Biochemist: The target is the bacterial ribosomal silencing factor RsfS.

Target sequence: MQAKQQALLCASYALDKKAFDVRLLDVTGKSSLTDFLLIVSGGSDRQVGAIAESIELGMKKEHDVMPLAVEGKQEGRWVLLDYGDVMVHVFQQAVRQYYDLEGLWTEAPEVPIEEIEGA

Starting minibinder: GREELIREVLELARQVLEVAERLEASGLSTPFTQVMVIFAEKTVERGEKELRSQSDEELEIGIQARSDFIKIFERKLQ

Here is the predicted structure of the unmutated complex.
Amino acid sequence: MQAKQQALLCASYALDKKAFDVRLLDVTGKSSLTDFLLIVSGGSDRQVGAIAESIELGMKKEHDVMPLAVEGKQEGRWVLLDYGDVMVHVFQQAVRQYYDLEGLWTEAPEVPIEEIEGA
Amino acid sequence: GREELIREVLELARQVLEVAERLEASGLSTPFTQVMVIFAEKTVERGEKELRSQSDEELEIGIQARSDFIKIFERKLQ
């Protein structure tokens, strides 16, 4: 499965649980850590947990893809799902605004919203 | 007070870096720890001057988030 396609699937599962401010950044060649960053928000720790679970279960059940690591799920304020070539960041809105993660890659191309929302 | 919140943010940022060094020395560093190190280094580099521009609410969010990172990292160590 290509990294961009994997990221778009993750985004669709996040949207199923009402994730908002969904952004997908192509960081290929700009980060040694991954190729795509999917960044989404939830309004509460419970919604952040539900979003992360929707991605995890959807990827496993429908595509037989499991993350290499899941971090921060117990706290529910900033969850990382590490799929290798795709890093998924699920934030509580206030924590996302505080860190401005995407500010680390201001020159990275952004995948258009039309592709993310299942055009 | 407010000065205590600022000092706490800086102290927690330094603790994130210290625990991250222990993770690296143990072969347990991950992309997640590397992202947290980037932010902790920026906080320490910018110092109290930048933190003075944050509201009390922002400082509290930063304290909680960094405390979460430290807890996550320490669980990886034991």
């Amino acid at each position: 499965m290509q990294a961009k396609q994997q990221a778009l699937l993750c985004a669709s599962y996040a949207l199923d649980k009402k994730a908002f401010d969904v952004r997908l950044l192509d960081v290929t060649g700009k980060s040694s850590l991954t190729d795509f960053l999917l960044i989404v928000s939830g309004g509460s720790d419970r919604q952040v947990g539900a979003i992360a679970e929707s991605i995890e279960l959807g990827m496993k059940k429908e595509h037989d893809v499991m993350p290499l690591a899941v971090e921060g799920k117990q706290e529910g304020r900033w969850v990382l799902l590490d799929y290798g070539d795709v890093m998924v960041h699920v934030f509580q809105q206030a924590v996302r605004q505080y860190y401005d993660l995407e500010g680390l890659w201001t020159e990275a191309p952004e995948v258009p919203i039309e592709e993310i929302e299942g055009a | 007070g407010r000065e205590e919140l600022i000092r706490e943010v800086l102290e927690l940022a330094r603790q994130v870096l210290e625990v991250a060094e222990r993770l690296e020395a143990s072969g347990l560093s991950t992309p997640f720890t590397q992202v947290m190190v980037i932010f902790a280094e920026k906080t320490v580099e910018r110092g109290e001057k930048e933190l003075r521009s944050q509201s009390d609410e922002e400082l509290e969010i930063g304290i909680q988030a960094r405390s979460d990172f430290i807890k996550i990292f320490e669980r990886k160590l034991q």

Structural biologist: All the structures and binding effects we discuss are computed predictions, not measurements.

Biochemist: The first trial changes the binder's glutamine 34 to aspartate. What happens?

Structural biologist: Gln34, in helix 2, rests against the target's Leu33. Predicted affinity is essentially unchanged, so the starting design remains the running best. The shorter aspartate only grazes Leu33, suggesting that this contact contributes little.

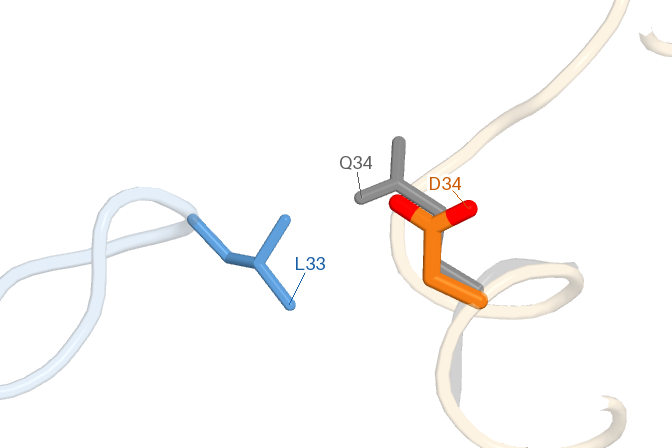
Glutamine 34 to aspartate beside target Leu33, with the old side chain gray, the new one orange and the target residue blue. In every panel, a dashed line is a polar contact in that particular model; the text goes by what most predictions agree on, which may be fewer bonds.

Biochemist: What about alanine 65 to methionine?

Structural biologist: Ala65, in helix 4, touches the target's Tyr99. The substitution comes out ahead in the prediction and joins the running best. Methionine keeps that contact and also reaches target Arg77, Trp78 and Val95, although binder Arg66 stops packing against target Tyr98. The long, flexible, nonpolar side chain probably fills space that alanine leaves empty.

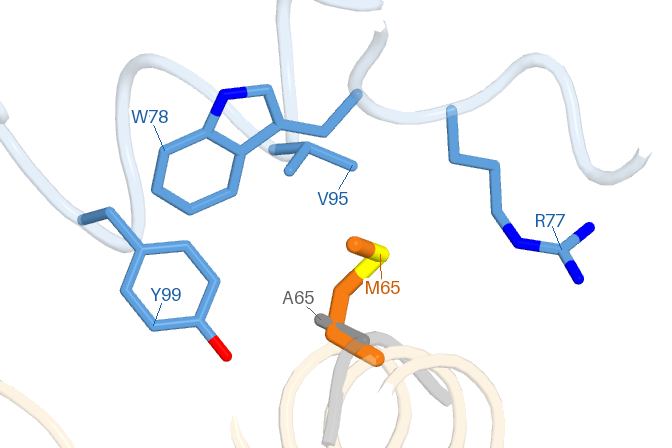
Alanine 65 to methionine among target Arg77, Trp78, Val95 and Tyr99.

Biochemist: And phenylalanine 32 to leucine?

Structural biologist: Phe32, in helix 2, lies against the target's Glu71 and Leu80. Predicted affinity falls, so phenylalanine stays. Leucine retains Glu71 but misses Leu80, and binder Gln54 loses its hydrogen bond to target Tyr98. Leucine's shape may fit these target strands less well.

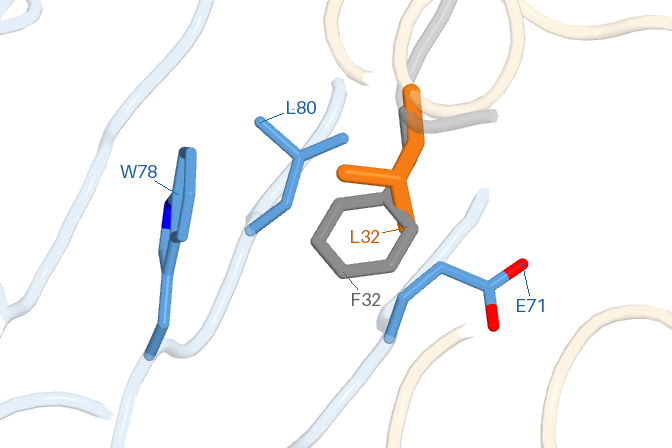
Phenylalanine 32 to leucine near target Glu71, Trp78 and Leu80.

Biochemist: How does phenylalanine 32 to lysine fare?

Structural biologist: It replaces the same ring against target Glu71 and Leu80, and is strongly disfavored by the calculation. Yet lysine touches both, plus target Trp78, and forms backbone-mediated hydrogen bonds with Glu71 and Trp78. Those contacts don't explain the result. Partly burying a charge may be costly, and helix 4 also loses some packing.

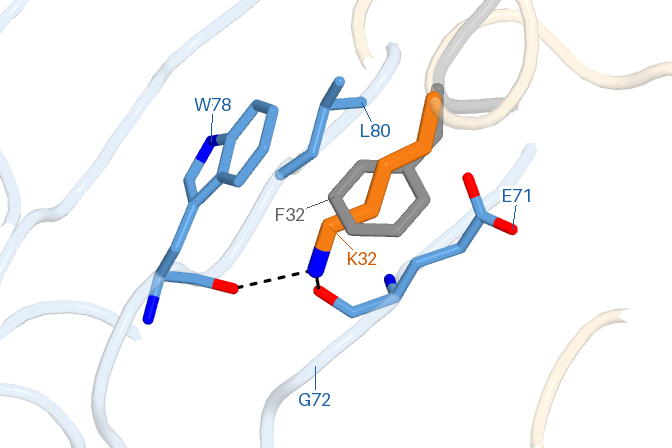
Phenylalanine 32 to lysine with target Glu71, Gly72, Trp78 and Leu80.

Biochemist: What does methionine 65 to arginine do?

Structural biologist: Met65 nestles among the target's Arg77, Trp78, Val95 and Tyr99. The variant is far less likely to bind, by the model, and is dropped. It cannot be placed reliably on the target, so its contacts are unknown. A positive charge plausibly suits neither the hydrophobic patch nor neighboring Arg77.

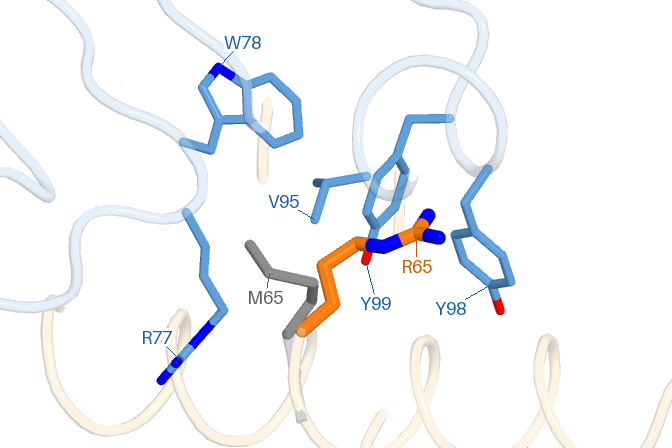
Methionine 65 to arginine, laid onto the earlier design's pose, with target Arg77, Trp78, Val95, Tyr98 and Tyr99.

Biochemist: And methionine 65 to glycine?

Structural biologist: That removes the side chain spanning the same patch. Predicted affinity falls steeply, so methionine stays. Glycine makes only a glancing contact with target Tyr99. It probably leaves a cavity, and its flexibility may also destabilize helix 4.

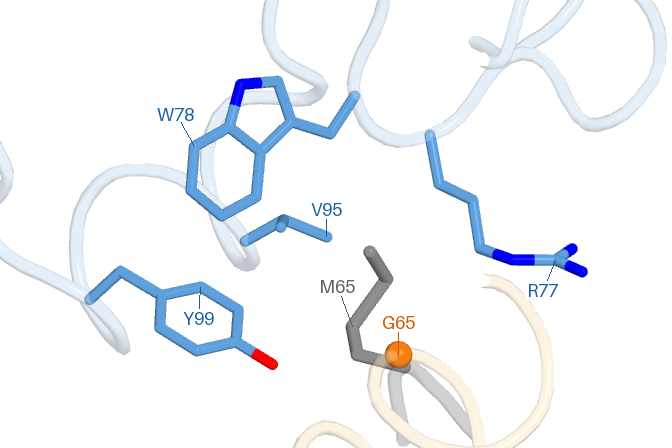
Methionine 65 to glycine with target Arg77, Trp78, Val95 and Tyr99.

Biochemist: What follows from serine 53 to arginine?

Structural biologist: Ser53, in helix 3, has no persistent contact with the target. The variant comes out about level in the prediction and isn't kept. Arginine finds no lasting partner either, which probably explains the indifference.

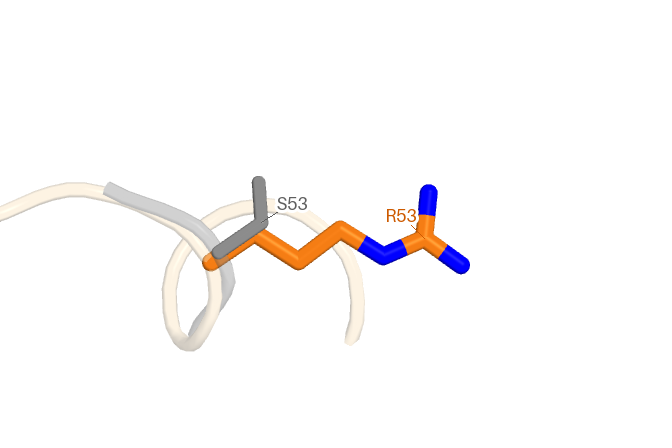
Serine 53 to arginine, with no target residue close enough to draw.

Biochemist: Suppose threonine 30 to tyrosine comes with glutamate 58 to valine?

Structural biologist: Thr30, in a loop, just brushes the target's Glu71, while Glu58, in helix 4, leans on its Tyr98. The pair comes out far behind in the prediction, and neither is kept. Tyr30 packs against Glu71 and hydrogen-bonds to it, and Val58 still meets Tyr98, but binder Gln54 loses its hold on Tyr98. That loss may matter, though neither substitution can be singled out.

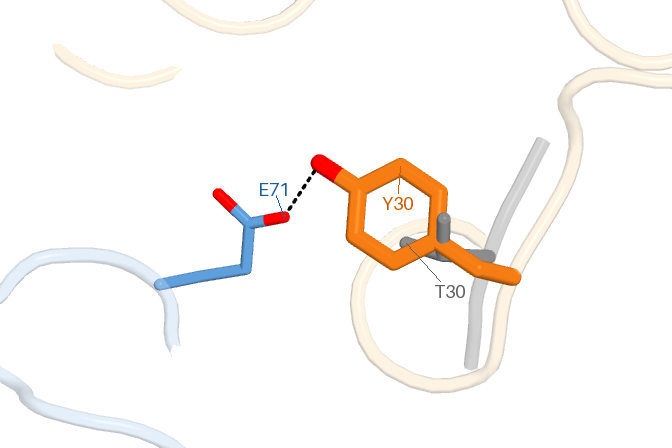
Threonine 30 to tyrosine beside target Glu71.

Biochemist: What about glutamate 58 to aspartate alone?

Structural biologist: Glu58 again starts against target Tyr98. The calculation shows no real preference, and the running best stands. Aspartate preserves the charge and the contact, while binder Gln54's hydrogen bond to Tyr98 disappears. That bond alone therefore seems dispensable.

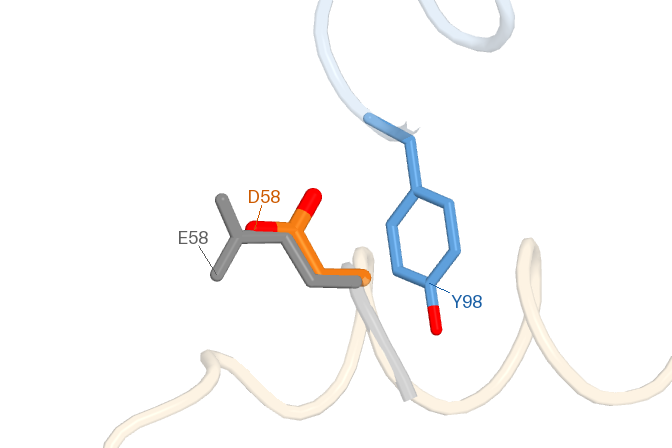
Glutamate 58 to aspartate beside target Tyr98.

Biochemist: And threonine 30 to tyrosine with glycine 62 to serine?

Structural biologist: Thr30 skims target Glu71, and Gly62, in helix 4, scarcely reaches target Tyr98. Together the substitutions are expected to reduce affinity greatly, so both are dropped. Tyr30 again hydrogen-bonds to Glu71, and Ser62 presses against Tyr98. However, binder Arg66 loses its hydrogen bond to Tyr98, and binder Asp68 sits near the similarly charged target Glu75. The added bulk may shift helix 4 unfavorably.

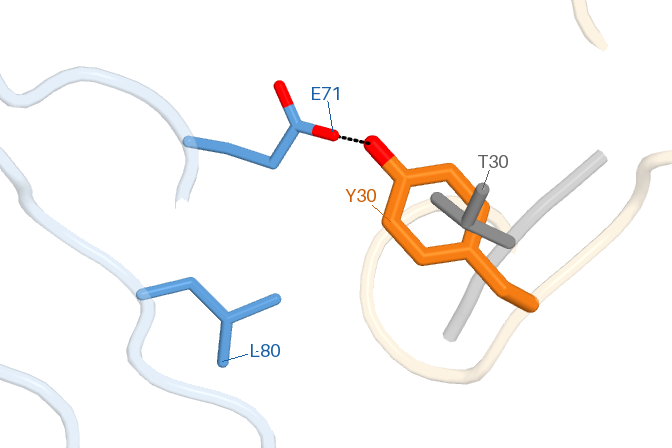
Threonine 30 to tyrosine with target Glu71 and Leu80.

Biochemist: How about isoleucine 38 to phenylalanine?

Structural biologist: Ile38, in helix 2, touches target Leu104 in the starting design but has no consistent contact in the running best. Predicted affinity rises, and the substitution is carried forward. Phenylalanine settles against Leu104, its longer reach apparently bridging a gap between nonpolar surfaces.

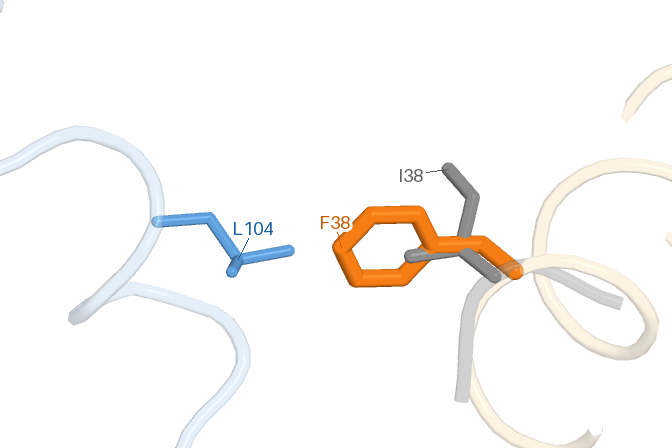
Isoleucine 38 to phenylalanine beside target Leu104.

Biochemist: What happens with threonine 30 to tyrosine plus glutamine 54 to isoleucine?

Structural biologist: Thr30 lightly touches target Glu71, while Gln54, also in a loop, packs against target Tyr98 and hydrogen-bonds to it. The calculation strongly disfavors the pair, leaving the running best unchanged. Neither new residue holds a steady target contact, and binder Asp68 again approaches target Glu75. Tyr30 is a reasonable suspect, being common to three heavily disfavored pairs, but no trial so far isolates it.

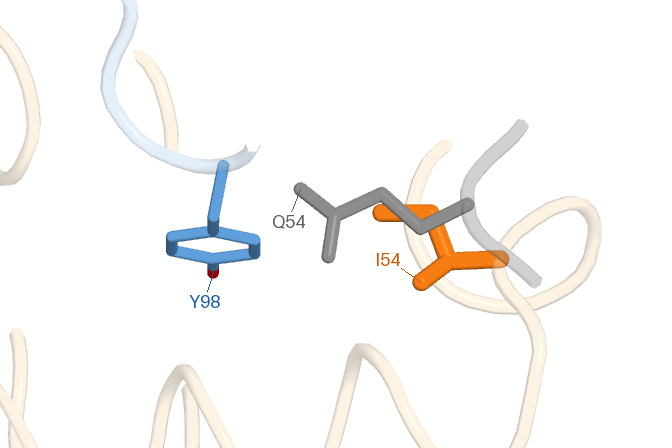
Glutamine 54 to isoleucine near target Tyr98.

Biochemist: And phenylalanine 32 to serine with glutamate 58 to glutamine?

Structural biologist: Phe32 contacts the target's Glu71 and Leu80, and Glu58 its Tyr98. This design is more likely to bind, by the model, and becomes the running best. Both new residues keep those partners. Binder Val35 gains target Leu80, while binder Pro31 and Met36 lose target Met87 and Trp78, respectively. A small serine may let helix 2 settle differently, or removing the charge at 58 may help; the trial cannot separate them.

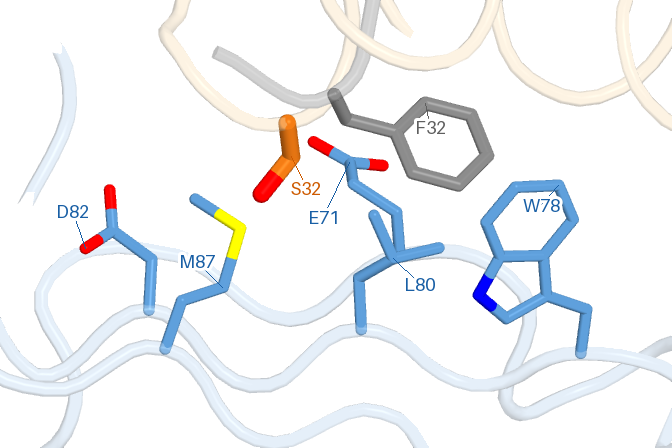
Phenylalanine 32 to serine with target Glu71, Trp78, Leu80, Asp82 and Met87.

Biochemist: What does serine 32 to isoleucine do?

Structural biologist: Ser32 sits against target Glu71 and Leu80. Predicted affinity falls sharply, so serine stays. Isoleucine touches both and adds target Ala69, but binder Val35 loses Leu80 and binder Phe69 loses target Tyr99. Its branched shape may prop the surfaces apart. Given the leucine result, hydrophobicity alone seems insufficient here.

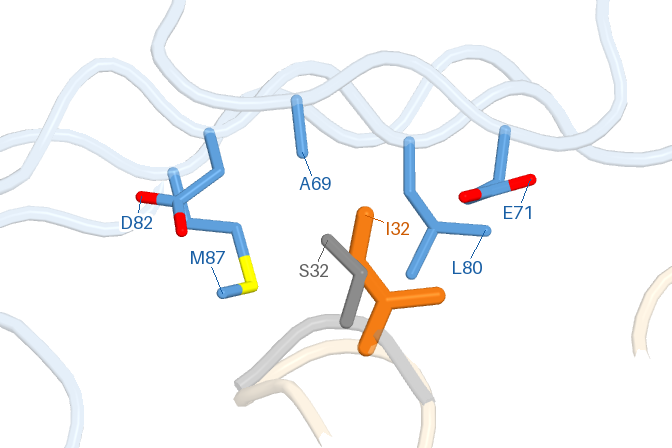
Serine 32 to isoleucine with target Ala69, Glu71, Leu80, Asp82 and Met87.

Biochemist: How do phenylalanine 39 to leucine and glycine 62 to leucine fare together?

Structural biologist: Phe39, in helix 2, fits among the target's Trp78, Tyr99, Leu101 and Leu104, while Gly62 grazes its Tyr98. The design comes out far behind in the prediction and is set aside. Leu39 keeps the aromatic partners but reaches neither target leucine. Leu62 meets Tyr98, which binder Gln58 no longer touches. An underfilled pocket, crowding at 62, or both could be responsible.

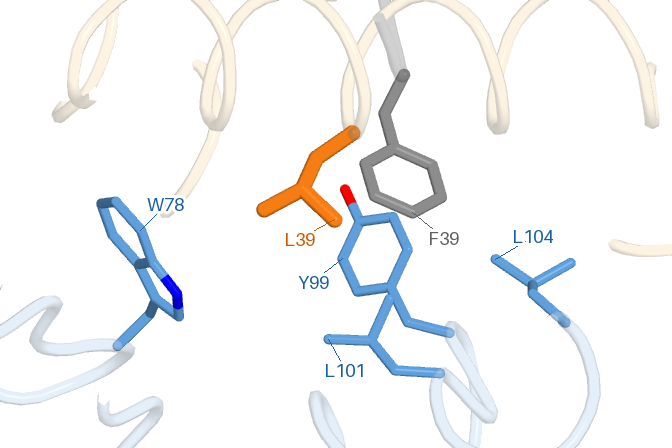
Phenylalanine 39 to leucine among target Trp78, Tyr99, Leu101 and Leu104.

Biochemist: And phenylalanine 39 to serine with phenylalanine 69 to leucine?

Structural biologist: Phe39 occupies that same pocket, and Phe69, in helix 4, lies against target Trp78 and Tyr99. The pair is expected to reduce affinity severely and isn't kept. Ser39 retains only Tyr99, and Leu69 hardly reaches Trp78. Removing both rings probably strips out much of the interface's hydrophobic center, though their separate contributions are unknown.

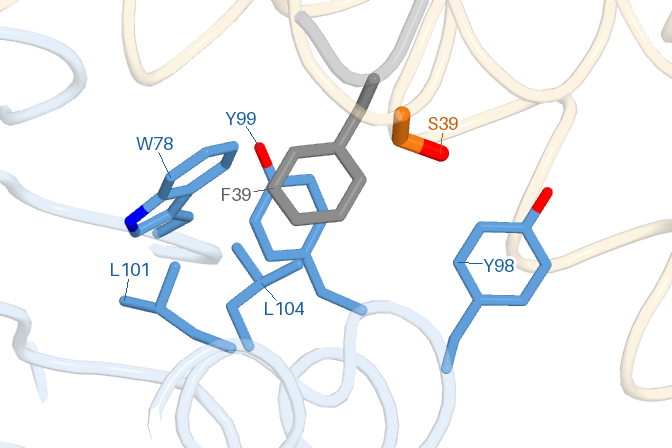
Phenylalanine 39 to serine with target Trp78, Tyr98, Tyr99, Leu101 and Leu104.

Biochemist: Which design is best overall?

Structural biologist: The one combining alanine 65 to methionine, isoleucine 38 to phenylalanine, phenylalanine 32 to serine and glutamate 58 to glutamine. It comes out far ahead of the start in the prediction, with a confidently modelled interface.

Its sequence: GREELIREVLELARQVLEVAERLEASGLSTPSTQVMVFFAEKTVERGEKELRSQSDEQLEIGIQMRSDFIKIFERKLQ

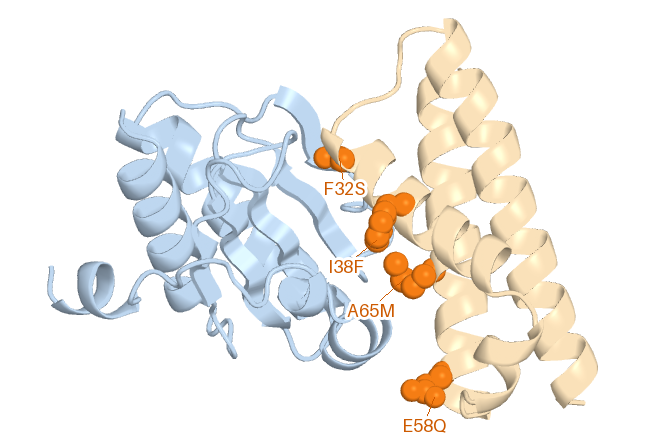
The final complex, with the target pale blue, the binder pale orange and side chains that differ from the start as orange spheres.

Biochemist: So what does this target want from a binder?

Structural biologist: The predictions favor large nonpolar side chains over the target's Trp78, Val95, Tyr99, Leu101 and Leu104. The binder's Met65 and Phe38 have the clearest support, each coming from a single substitution. Its Phe39 and Phe69 also look central, though that evidence comes from paired substitutions. Against target Glu71 and Leu80, the favored design has a small serine at binder position 32, introduced together with a neutral glutamine at 58.

Around this center, the modelled binder uses Val35 and Ile61 for further packing, and Gln54 and Arg66 to hydrogen-bond with target Tyr98. Its Asp68, Arg75 and Lys76 form salt bridges with target Arg77, Glu75 and Glu71, respectively, although no trial substitutes them.

In the binder, the predictions disfavor arginine or glycine at 65, and leucine, isoleucine or lysine at 32. They also disfavor the combinations that shrink Phe39, enlarge Gly62 or put tyrosine at 30. An added contact seems most useful when it fills nonpolar space and leaves the surrounding interface largely intact.